Scientist: How does a minibinder grip a surface where acidic and basic side chains lie among greasy ones? Any polar group it covers must give up water. That is the problem at this site on a Pontibacillus monooxygenase.

The target sequence is MNETIQITAILTAKEGQKEALRTELERARDASVEEEGNLGYALYESSVENAFVLLETYKDEEALNAHINSDHYRSYRENTNDLLANREVHKLTLVEG

The starting binder is SKKAEKLYKIFDRHQAKYGGNEAMAALIADMMALAEKYLKGEISADKFMDLLSEATKYRLEEVKKKGEDTPEIKKAINSLNSDIAISLQ

The predicted pose of the binder on its target:
């Protein structure tokens, strides 16, 4: 049985950097949805905080590692490093009912 | 430090669950040595990530060559890398 991997990233922009961050996150989404092992990459904007949330799904651990090792992921990290006040990332396992 | 605590928790969990497997025991040992260098400031986070990826690829090839690349072991090898990489975010 293949277990999907869920990633949630909460990305808080530095003051004045929200639109620059949005541009980079849209670029990251556009590249990530093209990955063979990506099952979803949704970008959300917080209604209150100066922040965005990524909801990412990968088909397995190998697919997640391919994402992490990709050139576009490295560029995304480089290009957003100075735009972020905070970055919080979680690798998640479903709590079954 | 908080970063060191996260890394050692990851290593402890994988050691407890997979440490009886030769490839996993070797990978854990290799990555712990790399983590020590990273925590001492001897290598950058980016270099640490590159070396982790190389160690992962090496062990995946090793188990493949030996015919020991079960789905469980491949998942274990890959998850150690991804758990560490996520903890560095």
């Amino acid at each position: 049985m293949n277990e999907t991997i869920q990633i949630t990233a909460i990305l808080t922009a530095k003051e004045g950097q929200k639109e620059a961050l949005r541009t980079e996150l849209e670029r990251a989404r556009d590249a990530s949805v093209e990955e063979e092992g990506n099952l979803g990459y949704a970008l959300y904007e917080s209604s209150v905080e100066n922040a965005f949330v990524l909801l990412e799904t990968y088909k397995d651990e190998e697919a997640l590692n391919a994402h992490i090792n990709s050139d576009h992921y490295r560029s995304y990290r480089e290009n957003t490093n100075d735009l972020l006040a905070n970055r919080e990332v979680h690798k998640l396992t479903l709590v079954e009912g | 430090s908080k970063k060191a605590e996260k890394l050692y928790k990851i290593f402890d969990r994988h050691q407890a669950k997979y440490g009886g497997n030769e490839a996993m025991a070797a990978l854990i040992a290799d990555m712990m040595a790399l983590a020590e260098k990273y925590l001492k400031g001897e290598i950058s986070a980016d270099k640490f990530m590159d070396l982790l990826s190389e160690a992962t690829k090496y062990r995946l090839e090793e188990v493949k060559k030996k015919g020991e690349d079960t789905p469980e072991i491949k998942k274990a090898i890959n998850s150690l890398n991804s758990d560490i990489a996520i903890s560095l975010q």

Colleague: The structures are predictions, and each change in binding is computed from them rather than measured.

Scientist: What does S82F do, in the binder's fourth helix?

Colleague: It is predicted to bind far worse. Ser82 hydrogen-bonds to target Glu61 and Lys91 and rests against target Leu64. Phenylalanine cannot make those bonds and is probably too bulky, though its complex cannot be modelled reliably.

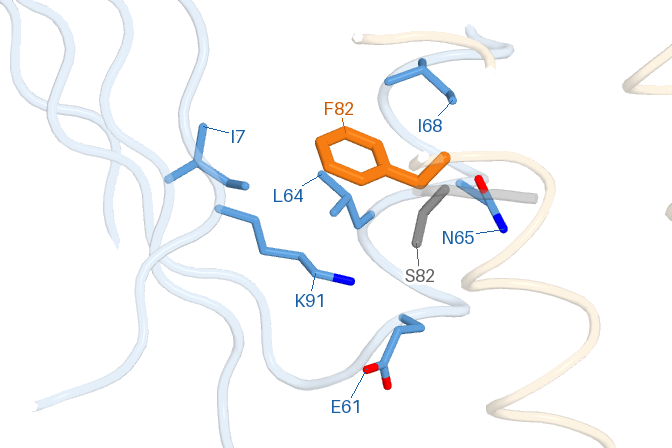
S82F, with the old side chain gray, the new one orange, and target residues including Glu61, Leu64 and Lys91 blue. The close-ups each come from a single predicted structure, whose polar contacts are dashed; the text counts only contacts that most of the models share.

Scientist: And N78Y, a turn earlier?

Colleague: That comes out far ahead in the prediction and joins the parent sequence, the best design so far. Tyrosine keeps the contacts with target Glu61 and Glu62 and the backbone hydrogen bond to target Asn65, trading a side-chain bond to that residue for packing. Its broad ring may seat the helix better, since binder Ser79 gains hydrogen bonds to target Glu61 and Lys91.

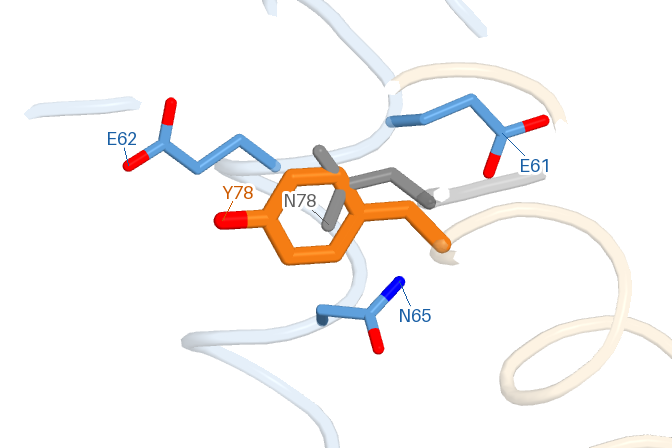
N78Y beside target Glu61, Glu62 and Asn65.

Scientist: What about L88I, in the binder's tail?

Colleague: Predicted binding is about the same, so leucine stays. Both residues hydrogen-bond to target Arg77 and Arg87 through the backbone, which probably makes the side chain's branching unimportant.

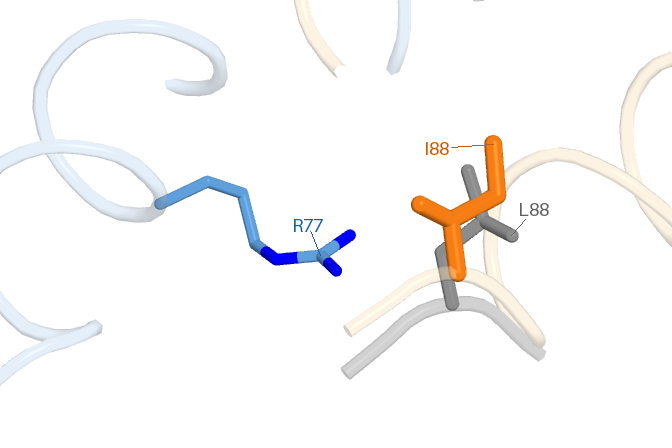
L88I near target Arg77.

Scientist: How does Y78D fare?

Colleague: It is predicted to destabilize the complex greatly. Aspartate loses the ring's packing against target Glu62 and Asn65 and puts a negative charge near that glutamate, so repulsion likely compounds the lost surface.

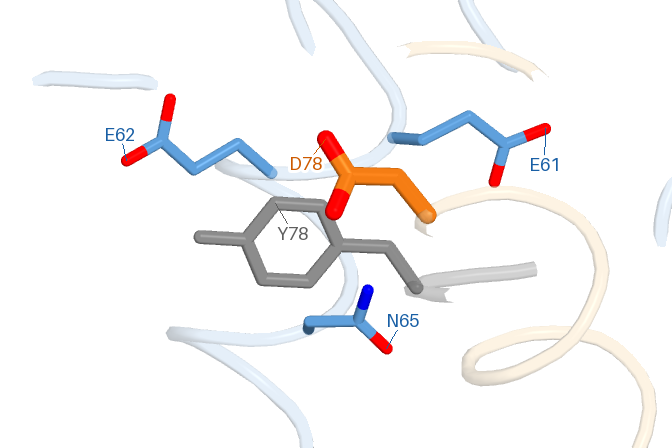
Y78D with target Glu61, Glu62 and Asn65.

Scientist: And D50A, in the binder's third helix?

Colleague: That is a poorer predicted binder. Asp50 forms a salt bridge with target Arg74, whereas alanine, short and uncharged, makes no lasting contact. Binder Met49 also loses its hold on that arginine.

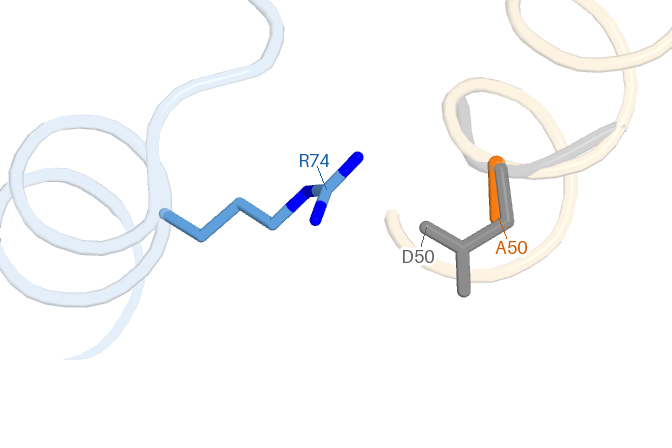
D50A opposite target Arg74.

Scientist: What happens with D46M, in the same helix?

Colleague: It is predicted to bind more tightly, and the parent sequence now carries D46M/N78Y. Asp46 sits near the like charge of target Glu78, while methionine lies against target Arg74. Relief of repulsion and added packing may both help; this trial cannot separate them.

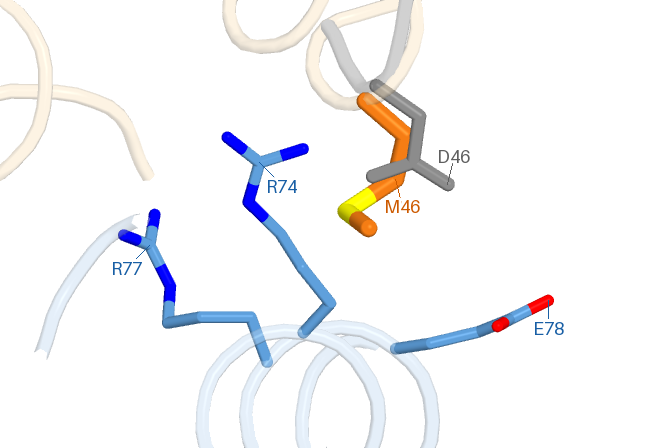
D46M among target Arg74, Arg77 and Glu78.

Scientist: How about N81R, in the fourth helix?

Colleague: It comes out behind in the prediction. Arginine keeps the hydrogen bond to target Asn65, adds one to target Asn69 and leans on target Ile68. But binder Ala85 and Ile86 lose their backbone bonds to target Arg77 and Arg87, which may outweigh the local gains.

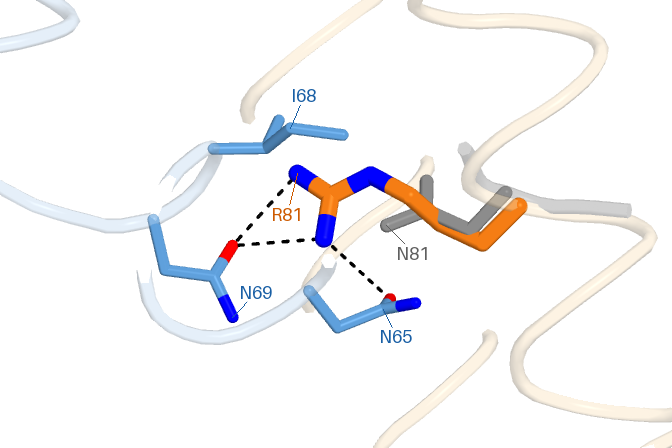
N81R beside target Asn65, Ile68 and Asn69.

Scientist: And D83Y, two residues along?

Colleague: That mutation gives a much poorer predicted binder. A salt bridge with target Lys91 becomes mere packing, and binder Ser79 loses contact with target Glu61. A ring seems a weak substitute for an opposite charge here.

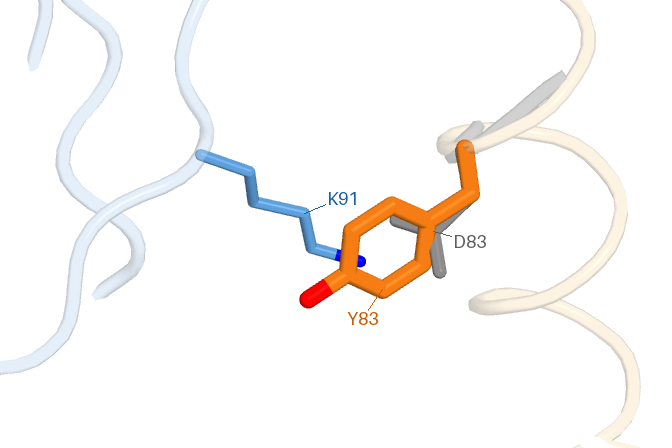
D83Y next to target Lys91.

Scientist: What does D50L do?

Colleague: It is predicted to bind far more weakly. Leucine touches target Arg74 but cannot pair with its charge as aspartate does, and binder Ser53 loses its hydrogen bond to that arginine. As with alanine, the missing salt bridge is the likely cost.

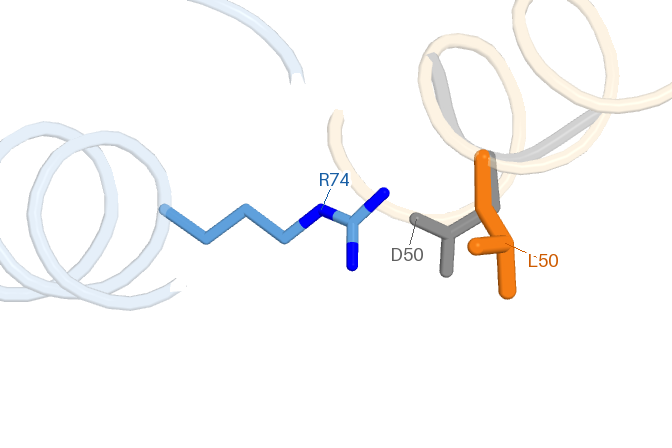
D50L facing target Arg74.

Scientist: And I86L, late in the fourth helix?

Colleague: The prediction is essentially level, and isoleucine stays. Leucine preserves the packing against target Val89 and the backbone bond to target Arg87. It also reaches target Ile68, without evident benefit.

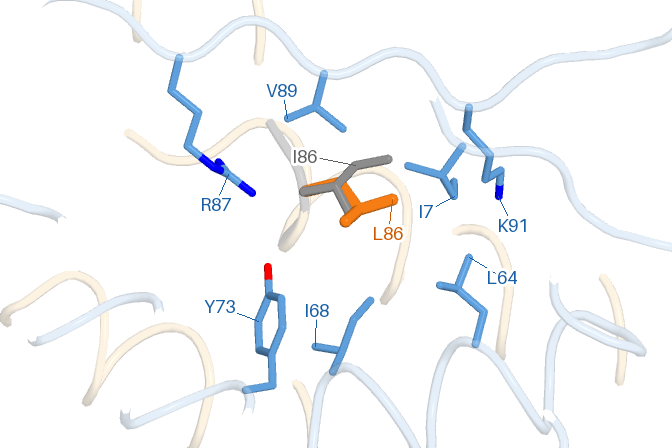
I86L amid target residues including Ile68, Arg87 and Val89.

Scientist: What about A85G, next door?

Colleague: Glycine is predicted to bind worse. The backbone bond to target Arg77 survives, but alanine's methyl contact with target Ile68 is gone. Glycine's flexibility may also loosen the helix.

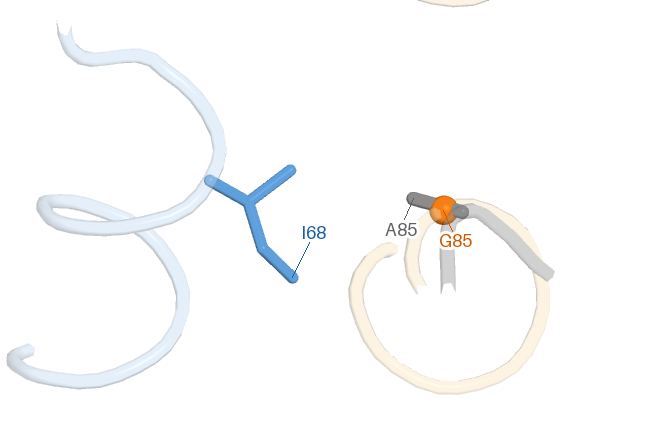
A85G beside target Ile68.

Scientist: How does D50E compare with the parent sequence?

Colleague: It falls behind in the prediction. Glutamate keeps the charge yet only grazes target Arg74. One extra methylene apparently puts the carboxylate out of position for the salt bridge.

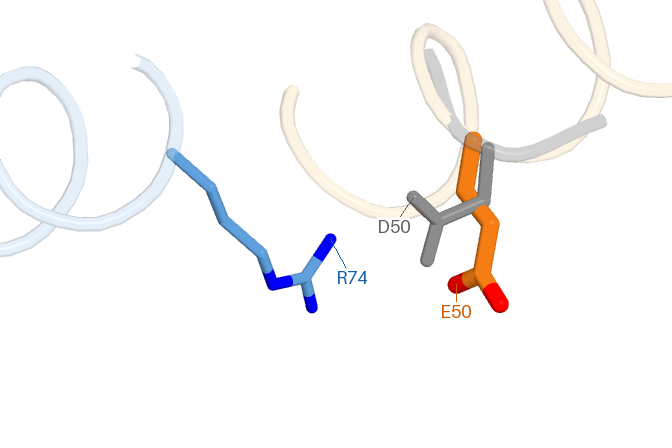
D50E near target Arg74.

Scientist: And D83N?

Colleague: That is predicted to destabilize the complex. Asparagine has nearly aspartate's shape, but offers target Lys91 a hydrogen bond in place of a salt bridge. With other contacts unchanged, this suggests the charge itself matters.

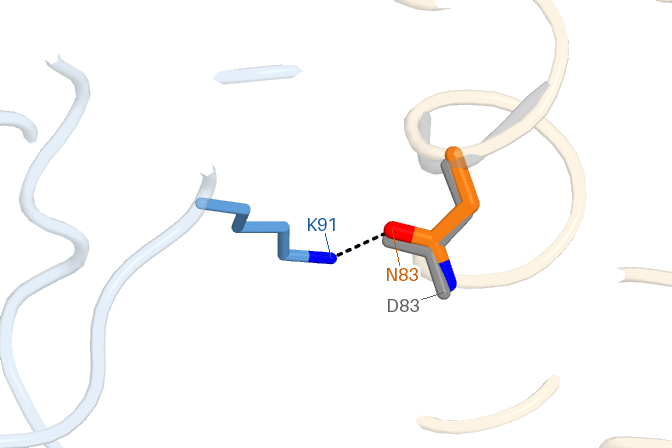
D83N opposite target Lys91.

Scientist: What comes of Y78K?

Colleague: It is a poorer predicted binder. Lysine touches target Glu61, Glu62 and Asn65 just as tyrosine does, and forms no salt bridge despite the nearby acids. The contacts leave the drop unexplained, though a flexible chain may pack less well than a ring.

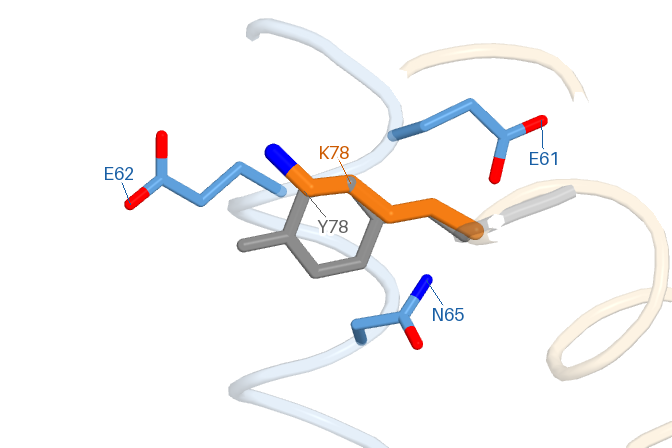
Y78K alongside target Glu61, Glu62 and Asn65.

Scientist: How about A85I?

Colleague: Predicted binding hardly moves, so alanine is retained. Isoleucine keeps the contacts with target Ile68 and Arg77 and adds one with target Tyr73. There seems to be room for bulk, but little reward.

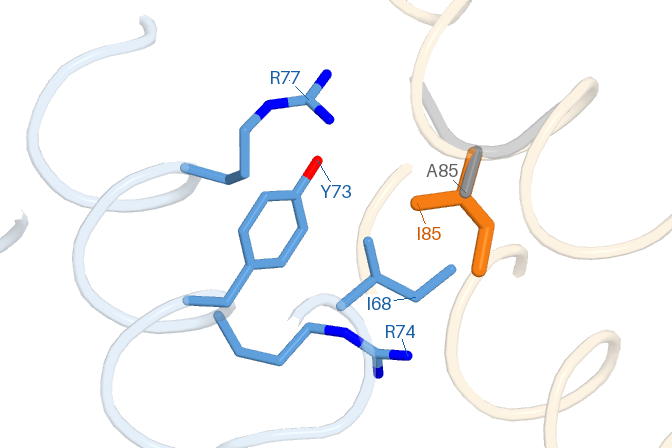
A85I with target Ile68, Tyr73, Arg74 and Arg77.

Scientist: And M49E, in the third helix?

Colleague: It comes out far behind in the prediction. Glutamate exchanges methionine's packing against target Arg74 for a salt bridge with target Arg77. Meanwhile, the backbone bonds from binder Ala85 and Ile86 to target Arg77 and Arg87 disappear. The new pairing may draw the arginine away from a more useful arrangement.

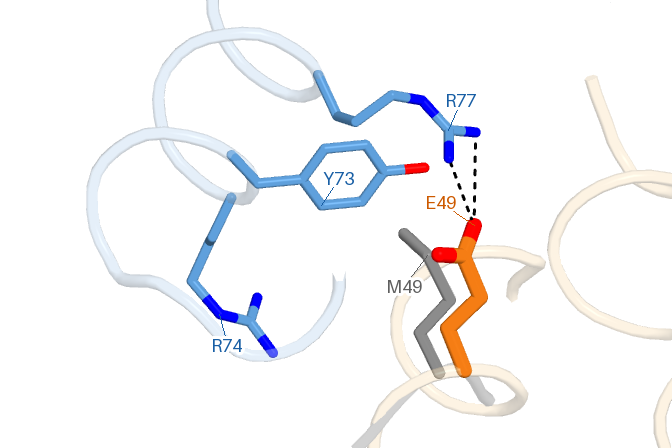
M49E near target Tyr73, Arg74 and Arg77.

Scientist: What does Y78N do, with binder Met46 in place?

Colleague: Returning to asparagine is predicted to bind more weakly. The position still touches target Glu61 and Asn65 but loses target Glu62, and binder Ser53 loses its bond to target Arg74. This fits the idea that tyrosine's wider coverage helps.

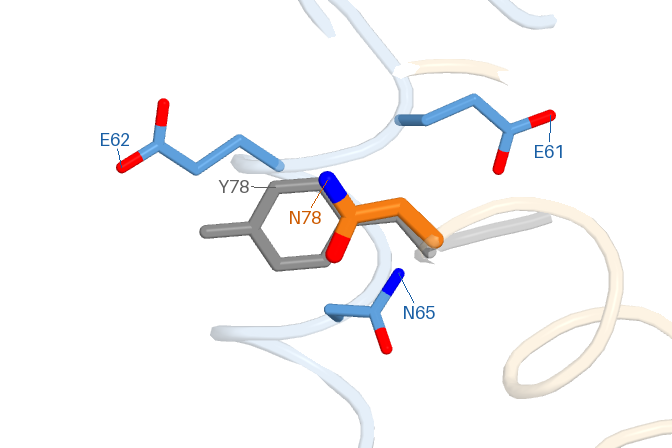
Y78N next to target Glu61, Glu62 and Asn65.

Scientist: And S53N, in the third helix?

Colleague: It is predicted to bind worse. Serine hydrogen-bonds to both Asn69 and Arg74 of the target. Asparagine bonds to and rests against only the former, perhaps because it is too long to bridge the pair.

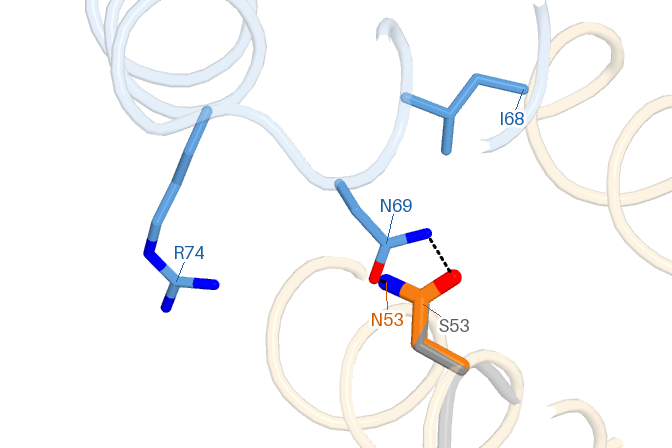
S53N among target Ile68, Asn69 and Arg74.

Scientist: Which design is best overall?

Colleague: D46M/N78Y is predicted to bind far better than the start, and its interface is modelled with confidence.

Its sequence is SKKAEKLYKIFDRHQAKYGGNEAMAALIADMMALAEKYLKGEISAMKFMDLLSEATKYRLEEVKKKGEDTPEIKKAIYSLNSDIAISLQ

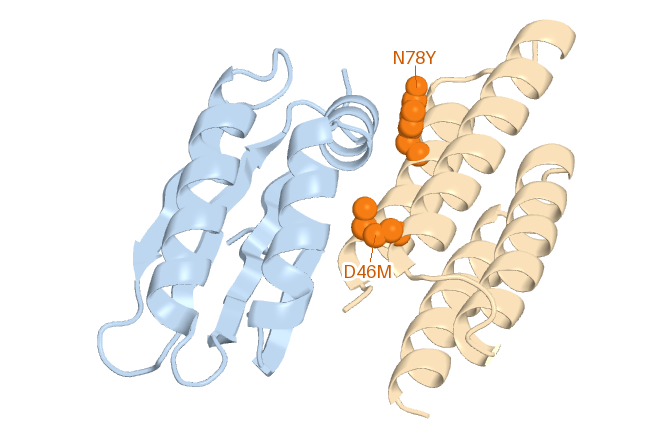
The whole final complex, with the target pale blue, the binder pale orange, and binder Met46 and Tyr78 as orange spheres.

Scientist: So what does this target want from a binder?

Colleague: On the binder's third helix, the predictions favor surrounding target Arg74, with methionines at 46 and 49 for packing, aspartate at 50 for a salt bridge, and serine at 53 for hydrogen bonding.

On the fourth, they favor tyrosine at 78, small hydroxyl side chains at 79 and 82 linking target Glu61 and Lys91, asparagine at 81, and aspartate at 83 against that lysine. Nonpolar residues suit 85 and 86, with some latitude in shape, while the tail holds on through its backbone.

They disfavor acids at binder positions 46, 49 and 78, glycine at 85, and the larger residues tried at 53, 81 and 82. They also argue against neutralizing the aspartates at 50 and 83, or gaining a local contact at the expense of the backbone bonds to target Arg77 and Arg87.